Researcher: The target is a long-chain-fatty-acid–CoA ligase from Pteriomorphia, possibly just one domain: MLCTWKGENVSTTEVANIITTLPFIIDANVYGITVPGHDGRAGMASIILKDNEEMSVEKLNAIYNHLEQKLPKYARPIVLRFERKMRTTGTFKNQKGDLMKEGFDPNIVSDPMYYLSTEAKSYMPLDKESYHHMLQSKL

The starting design is a nanobody: QVQLVESGGGLVQPGGSLRLSCAASRSIANMVSVGWYRQAPGKERESVASHYFNGVIKYADSVKGRFTISRDNAKNTVYLQMNSLKPEDTAVYYCTTYSLDTYSRSWGQGTQVTVSS

Here is the predicted structure of the unmutated complex.
């Protein structure tokens, strides 16, 4: 599926396939999100780690480096969401429409989320404070 | 859940130095970032220095070259060495961390730094 992110066409399937080549990831859904105060859409990924894997700083860095190496800047998801379990009947039943509606507001989404930080050269926790700063700044 | 206790603040003359310490009640090894913020009276809290897990360090432009952040994971302690202090560095300095274990940010109580002749 092609989506427009900041005026560029992006294959969400291609991005998802690249994400799932990482050995600690079992599934990824890639979709566009609307950022309040900004035109167009930006990329977001909902990710499920393999069984018995826990999030770590090493995994966050590995995702950042992998995407930096494999994707142009405009195609990299600006937000990652980590779901704990496959939805009801597994990730095959995940509805992109529901994920898009939920967005990335930490007041709505209780799953751990991380934003792309080129400054930190990693994905960094998206909490209420950083969400506020993200909405006030240029994406 | 993570308790942070800052120390090392005080009154110092312009051009002087102070070293702030921040003791954490839990291991800082699994923290995505550790850092220092400051808040001057009537101003918004601002980032001063951040030390990310992967070794990347960021300073505010106003302190670059004068302040040095470091961390000692074995002692669960974060430091801020402040040299060539100026009156505009006067503020309450806060230590902060973000833990993946709790998926939450913690703040210390703050320590006052006053730069005055």
């Amino acid at each position: 599926m092609l989506c427009t992110w900041k005026g560029e066409n992006v294959s969400t399937t291609e991005v998802a396939n690249i994400i799932t080549t990482l050995p600690f990831i079992i599934d990824a859904n890639v979709y566009g999100i609307t950022v309040p105060g900004h035109d167009g859409r930006a990329g977001m990924a909902s990710i499920i780690l393999k069984d018995n894997e826990e999030m770590s700083v090493e995994k966050l860095n590995a995702i950042y480096n992998h995407l930096e190496q494999k994707l142009p800047k405009y195609a990299r998801p600006i937000v990652l969401r980590f779901e704990r379990k496959m939805r009801t009947t597994g990730t095959f039943k995940n509805q992109k429409g529901d994920l898009m509606k939920e967005g990335f507001d930490p007041n709505i989404v209780s799953d751990p989320m991380y934003y792309l930080s080129t400054e930190a050269k990693s994905y960094m926790p998206l909490d209420k404070e950083s969400y506020h700063h993200m909405l006030q700044s240029k994406l | 859940q993570v308790q942070l206790v800052e120390s090392g603040g005080g009154l110092v003359q312009p051009g002087g130095s102070l070293r702030l310490s921040c003791a954490a009640s839990r291991s800082i090894a699994n923290m995505v970032s550790v850092g220092w913020y400051r808040q001057a009276p009537g101003k918004e809290r601002e980032s001063v220095a951040s030390h990310y897990f992967n070794g990347v360090i960021k300073y505010a432009d106003s302190v670059k070259g004068r302040f040095t952040i470091s961390r000692d994971n074995a002692k669960n302690t974060v430091y801020l060495q402040m040299n060539s202090l100026k009156p505009e560095d006067t503020a309450v300095y806060y230590c902060t961390t973000y833990s993946l274990d709790t998926y939450s940010r913690s703040w210390g109580q703050g320590t006052q730094v006053t730069v005055s002749s």

How does it sit?

Modeller: The structures and binding effects here are all predicted from modelled interfaces, not measured. Numbering runs sequentially along each chain, with no antibody scheme. The binder's CDR1 and CDR2 lie against the target's strand around Met124 and helix around Val57. CDR3 reaches that helix too, while salt bridges hold the target's Glu119, Asp127 and Glu129.

Researcher: With isoleucine in place of the binder's Tyr52 and phenylalanine in place of Leu100, does binding match, exceed or fall short of the start?

Modeller: It is predicted to fall far short. Tyr52 in CDR2 rests on the target's Ala120 and Met124, and Leu100 in CDR3 nestles among its Met55, Ser56, Val57, Leu60 and Tyr114. The variant has no reliable pose, and either replacement could be responsible.

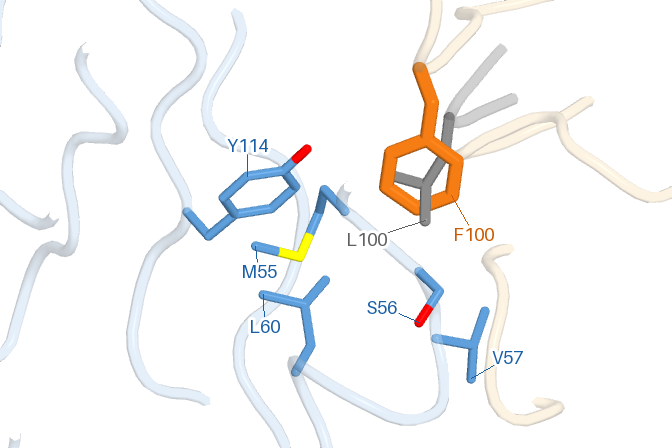
Phenylalanine in place of Leu100 near the target's Met55, Val57 and Tyr114, with the old side chain gray, the new one orange and target residues blue. Throughout, dashed lines are the polar contacts of just the one model drawn; the text follows the consensus of the predictions, so the two can differ.

Researcher: Should I prioritize tyrosines in place of Lys58 and Arg105?

Modeller: No, predicted binding falls. Lys58 in CDR2 and Arg105 in CDR3 form salt bridges with the target's Glu119 and Asp127. Neutral tyrosines cannot, which may be why the model finds no convincing arrangement.

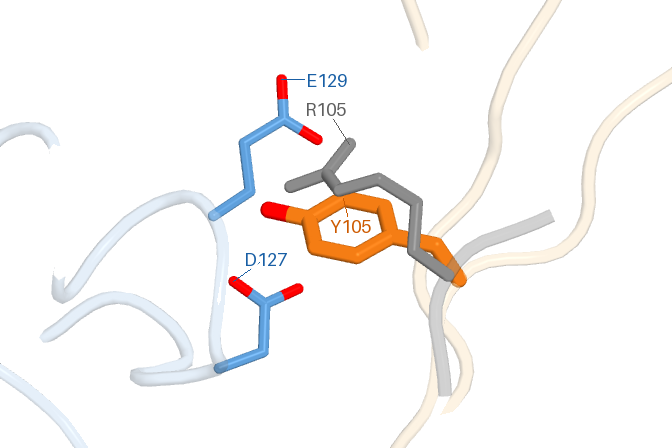
Tyrosine in place of Arg105, with the target's Asp127 and Glu129.

Researcher: Do tryptophan in place of Val32 and methionine in place of Tyr103 make it stick better?

Modeller: No, modelled binding is much worse. Val32 in CDR1 touches the target's Val57, Met124 and Pro125, and Tyr103 in CDR3 its Pro112. Tryptophan may be too bulky, but the pose is uncertain and the effects are inseparable.

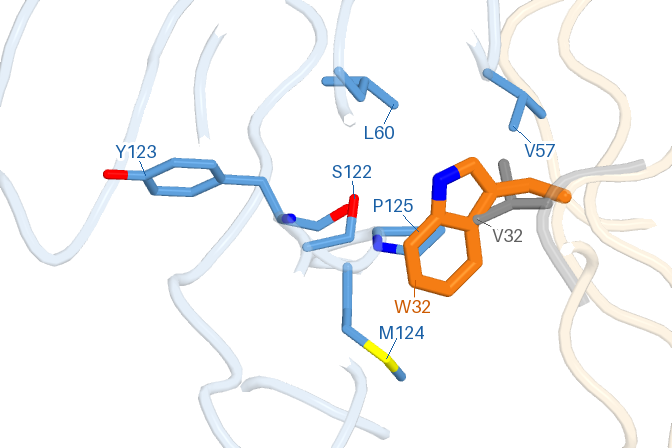
Tryptophan in place of Val32, with the target's Val57, Met124 and Pro125.

Researcher: Is it a better binder with tyrosine in place of Phe53 and asparagine in place of Lys58?

Modeller: Yes, it is predicted to be better. In CDR2, Phe53 lies against the target's Val57 and Glu58. Tyr53 keeps Val57, reaches Met124, and hydrogen-bonds to Ser122 and the Asn61 backbone. Asn58 still touches the target's Glu119, without the salt bridge. The added hydroxyl plausibly helps, though neither replacement appears alone. Both carry forward into the best design so far.

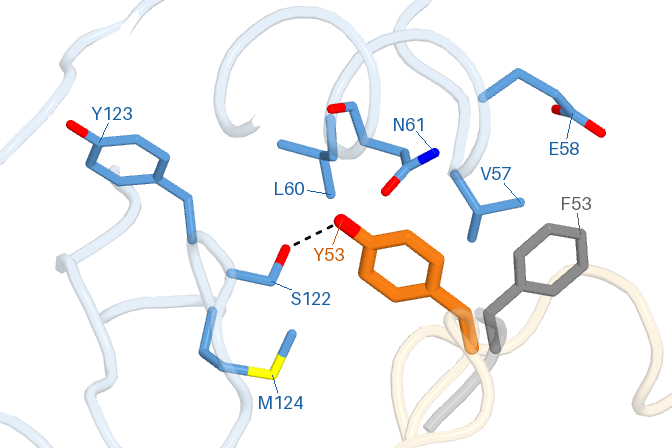
Tyrosine in place of Phe53, with the target's Val57, Asn61, Ser122 and Met124.

Researcher: Tyrosine in place of Ala29: stronger or weaker?

Modeller: Neither; predicted binding is about equal. Ala29 in CDR1 has no consistent contact, whereas tyrosine hydrogen-bonds to the target's Glu58. That bond may gain little over bonding to water. Alanine stays.

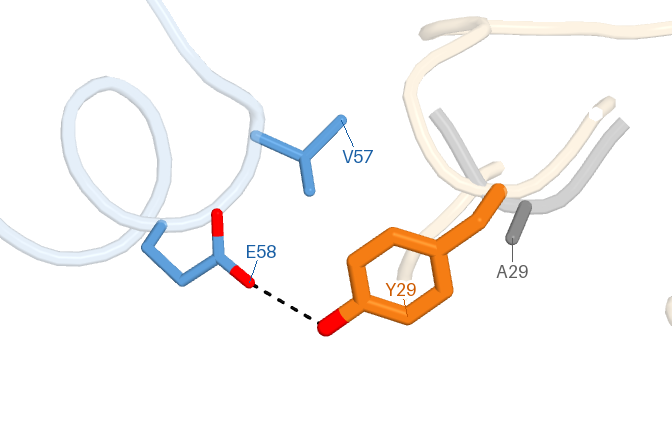
Tyrosine in place of Ala29, with the target's Val57 and Glu58.

Researcher: How does arginine in place of Tyr53 affect the favourability of binding?

Modeller: Computed favourability drops sharply, and no dependable pose remains. A flexible, charged chain probably cannot reproduce the ring's fit against the target's Val57 and Met124 together with its hydrogen bonds.

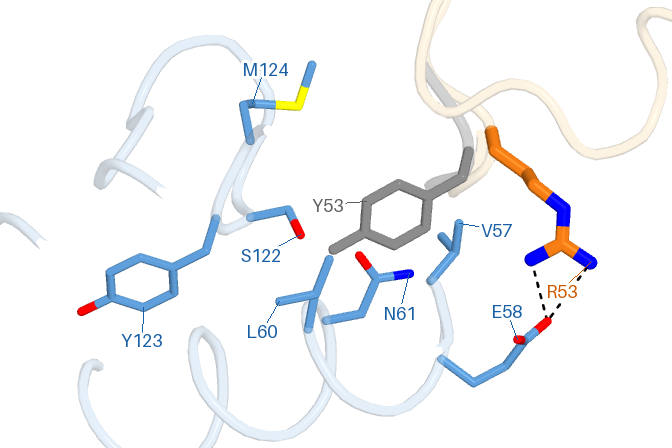
Arginine in place of Tyr53, with the target's Val57, Asn61, Ser122 and Met124.

Researcher: How do phenylalanine in place of Leu100 and serine in place of Tyr103 compare with the best design so far?

Modeller: They fall far short in the prediction, with no clear pose. Besides touching the target's Pro112, Tyr103 here hydrogen-bonds to the backbone of its Met113 and Leu126. Serine is probably too short for that, and phenylalanine may crowd leucine's niche.

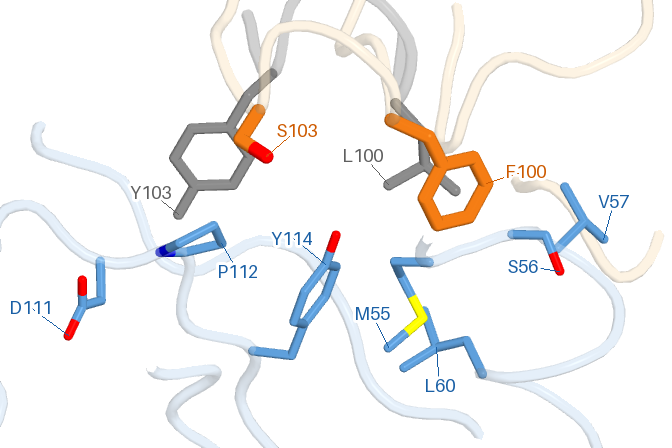
Phenylalanine in place of Leu100 and serine in place of Tyr103, with the target's Val57, Pro112 and Tyr114.

Researcher: Are glycine in place of Tyr52 and leucine in place of Tyr98 worth prioritizing?

Modeller: No, expected binding falls steeply and the placement becomes uncertain. Glycine leaves no side chain to cover the target's Ala120 and Met124, while CDR3 loses the Tyr98 ring that lies on its Pro125. Either loss could matter.

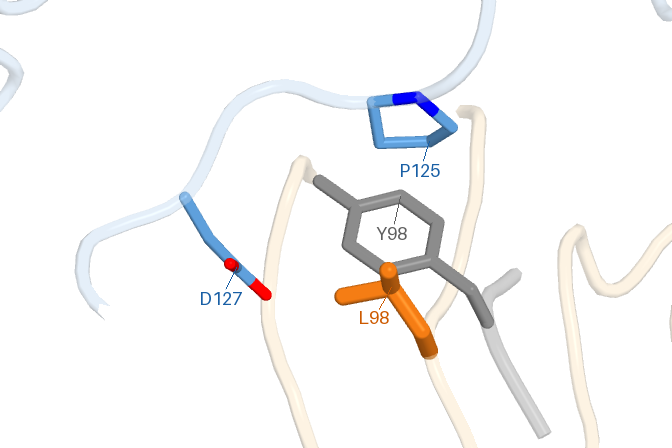
Leucine in place of Tyr98, with the target's Pro125 and Asp127.

Researcher: Does threonine in place of Asn30, again with leucine in place of Tyr98, improve binding?

Modeller: No, it is predicted to be much worse, without a trustworthy pose. Asn30 in CDR1 only grazes the target's Ser56 and Val57. Suspicion falls on the shared Leu98, since aromatic rings stack well on proline, but that remains an inference.

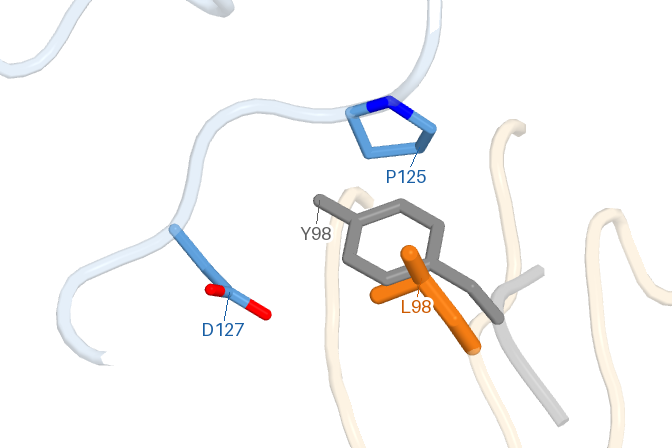
Leucine in place of Tyr98, with the target's Pro125 and Asp127.

Researcher: Is the version with tryptophan in place of Tyr103 the better binder?

Modeller: No, it is modelled as far poorer, with no settled position. Tryptophan is larger and lacks the hydroxyl, so it may fit neither the space by the target's Pro112 nor the backbone hydrogen bonds.

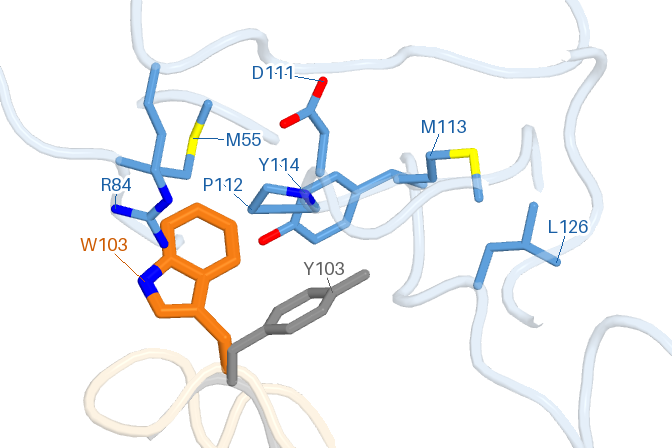
Tryptophan in place of Tyr103, with the target's Pro112, Met113 and Leu126.

Researcher: Isoleucine in place of Tyr53 and glycine in place of Leu100: stronger or weaker?

Modeller: Much weaker, by prediction, and the pose is unresolved. Isoleucine cannot make tyrosine's side-chain hydrogen bonds, and glycine removes the packing by the target's Val57 and Tyr114. Both may contribute.

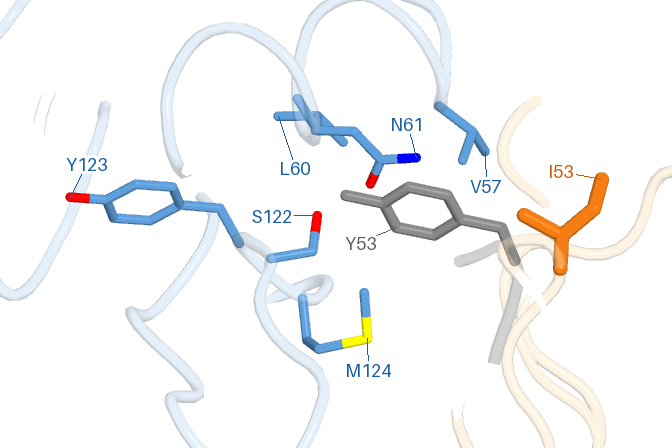
Isoleucine in place of Tyr53, with the target's Val57, Asn61 and Ser122.

Researcher: What does phenylalanine in place of Ser33 do to the favourability of binding?

Modeller: Computed favourability rises greatly. Ser33 in CDR1 has no lasting contact, whereas phenylalanine settles on the target's Pro125, probably burying its nonpolar ring. The binder's Arg105 also gains contact with the target's Glu129, though Leu100 loses the target's Leu60. Phe33 joins the best design so far.

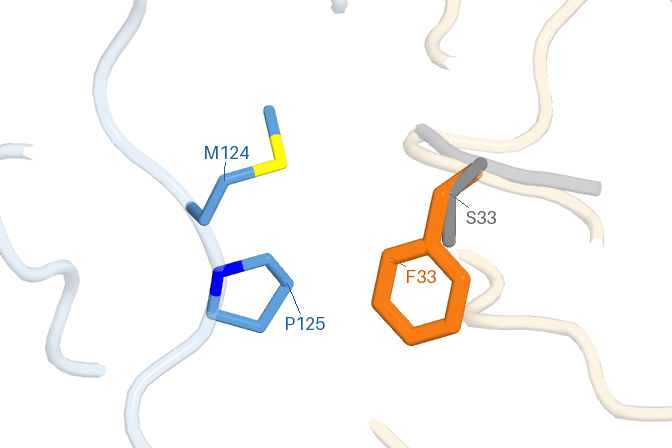
Phenylalanine in place of Ser33, with the target's Met124 and Pro125.

Researcher: Do tyrosine in place of Ala29 and alanine in place of Val32 retain that binding?

Modeller: They are predicted to exceed it. Val32 here touches the target's Leu60, Met124 and Pro125; alanine keeps only Pro125. Tyr29 lies against the target's Val57 and hydrogen-bonds to its Glu58, and the binder's Asn30 gains a hydrogen bond to that valine's backbone. Perhaps alanine lets CDR1 settle closer. Tyr29 alone makes no real difference in the earlier design, but Ala32 is never isolated, so the credit goes to the pair. Both are kept.

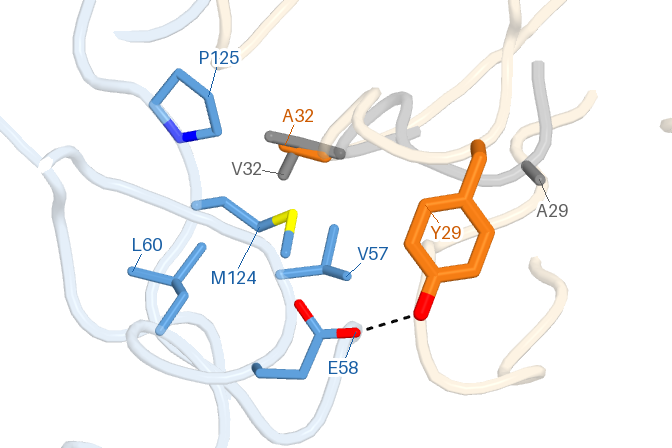
Alanine in place of Val32 and tyrosine in place of Ala29, with the target's Val57, Glu58 and Pro125.

Researcher: Should I prioritize arginine in place of Asn54 with histidine in place of Leu100?

Modeller: No, predicted binding falls a long way. Asn54 in CDR2 hydrogen-bonds to the target's backbone at Ala120 and Lys121; arginine keeps the Lys121 bond and adds one to the target's Asn65. His100 keeps leucine's neighbours and hydrogen-bonds to the target's Tyr114, but the binder's Tyr29 loses its contacts. The new bonds may not repay that loss or the burial of a polar ring.

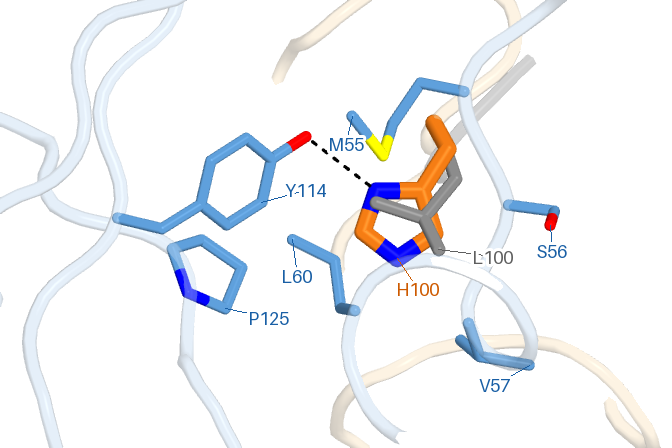
Histidine in place of Leu100, with the target's Met55, Val57, Leu60 and Tyr114.

Researcher: Does it stick better with leucine in place of Tyr52 and methionine in place of Tyr98?

Modeller: No, expected binding is far worse, with no credible pose. Tyr52 now also hydrogen-bonds to the target's Glu119, which leucine cannot do, and methionine offers no flat face for its Pro125. This step cannot separate the two.

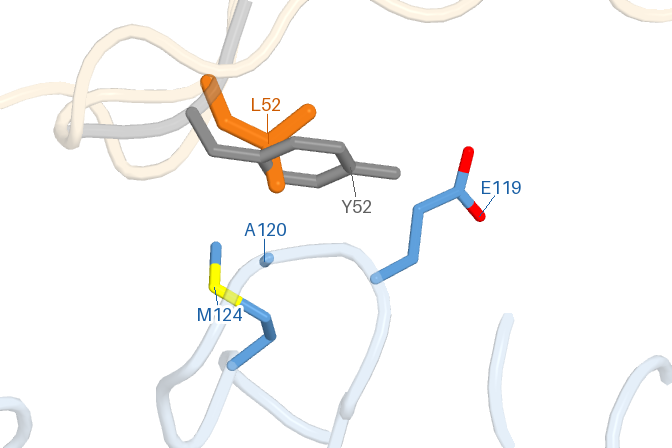
Leucine in place of Tyr52, with the target's Glu119, Ala120 and Met124.

Researcher: Does arginine in place of Asn58 give a better binder?

Modeller: No, a poorer one in the model. Arginine trades asparagine's hydrogen bond to the target's Glu119 for a salt bridge, but the binder's Tyr52 loses its hold on that glutamate. The longer side chain may displace a useful neighbour.

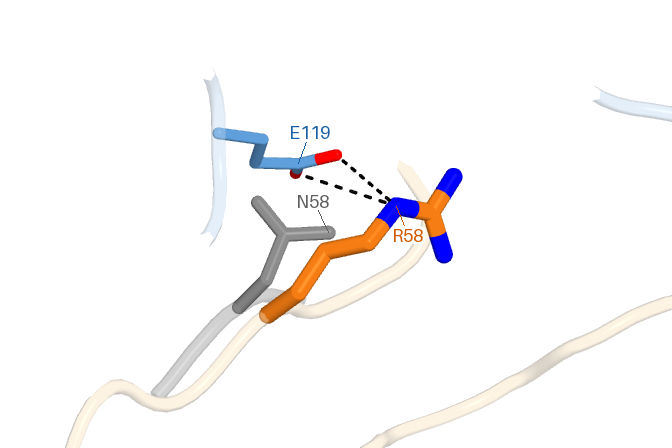
Arginine in place of Asn58, with the target's Glu119.

Researcher: Aspartate in place of Asn54 and lysine in place of Arg105: stronger or weaker?

Modeller: Far weaker, as predicted, with no firm pose. Aspartate cannot donate side-chain hydrogen bonds to the target's backbone at Ala120 and Lys121. Lysine keeps the charge but may span its Asp127 and Glu129 less well. Either could explain the drop.

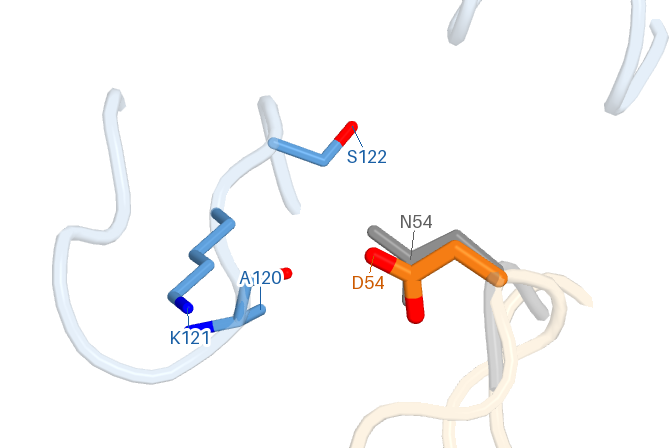
Aspartate in place of Asn54, laid onto the earlier design's pose, with the target's Ala120, Lys121 and Ser122.

Researcher: How does leucine in place of Ala32 affect the favourability of binding?

Modeller: Computed favourability goes down sharply. Leucine adds the target's Leu60 and Tyr114 to alanine's Pro125 contact, but the binder's Tyr29, Tyr52 and Tyr53 each lose some packing. The extra bulk probably shifts the surrounding loops.

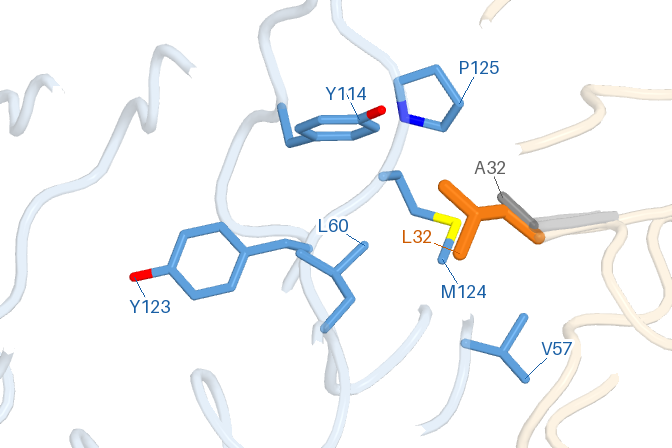
Leucine in place of Ala32, with the target's Leu60, Tyr114 and Pro125.

Researcher: Which design is best overall?

Modeller: The one carrying Tyr29, Ala32, Phe33, Tyr53 and Asn58, which has a confidently modelled interface and far better predicted binding than the start: QVQLVESGGGLVQPGGSLRLSCAASRSIYNMAFVGWYRQAPGKERESVASHYYNGVINYADSVKGRFTISRDNAKNTVYLQMNSLKPEDTAVYYCTTYSLDTYSRSWGQGTQVTVSS

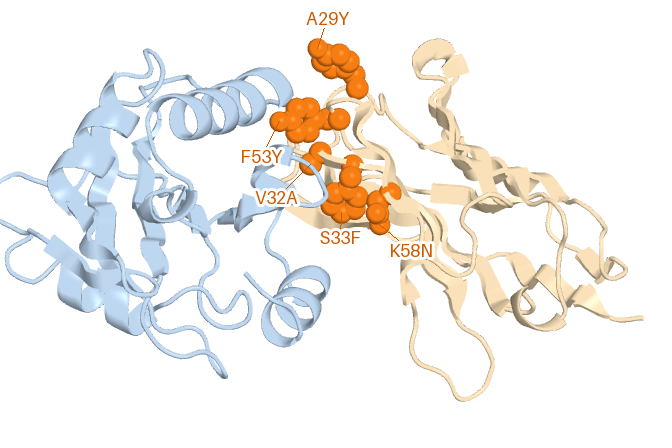
The final complex, with the target pale blue, the binder pale orange and side chains that differ from the start as orange spheres.

Researcher: What does this target want from a binder?

Modeller: The predictions favor an aromatic ring at binder position 33, against the target's Pro125, and a small residue at 32, alongside Tyr29. They favor tyrosines at 53 and 103, which both pack and hydrogen-bond, and asparagine over arginine at 58. Tyr52, Asn54, Tyr98, Leu100 and Arg105 look worth keeping, though they only ever change in paired replacements. Avoid bulk at 32, arginine at 53, tryptophan at 103, and new contacts that cost neighbouring residues theirs.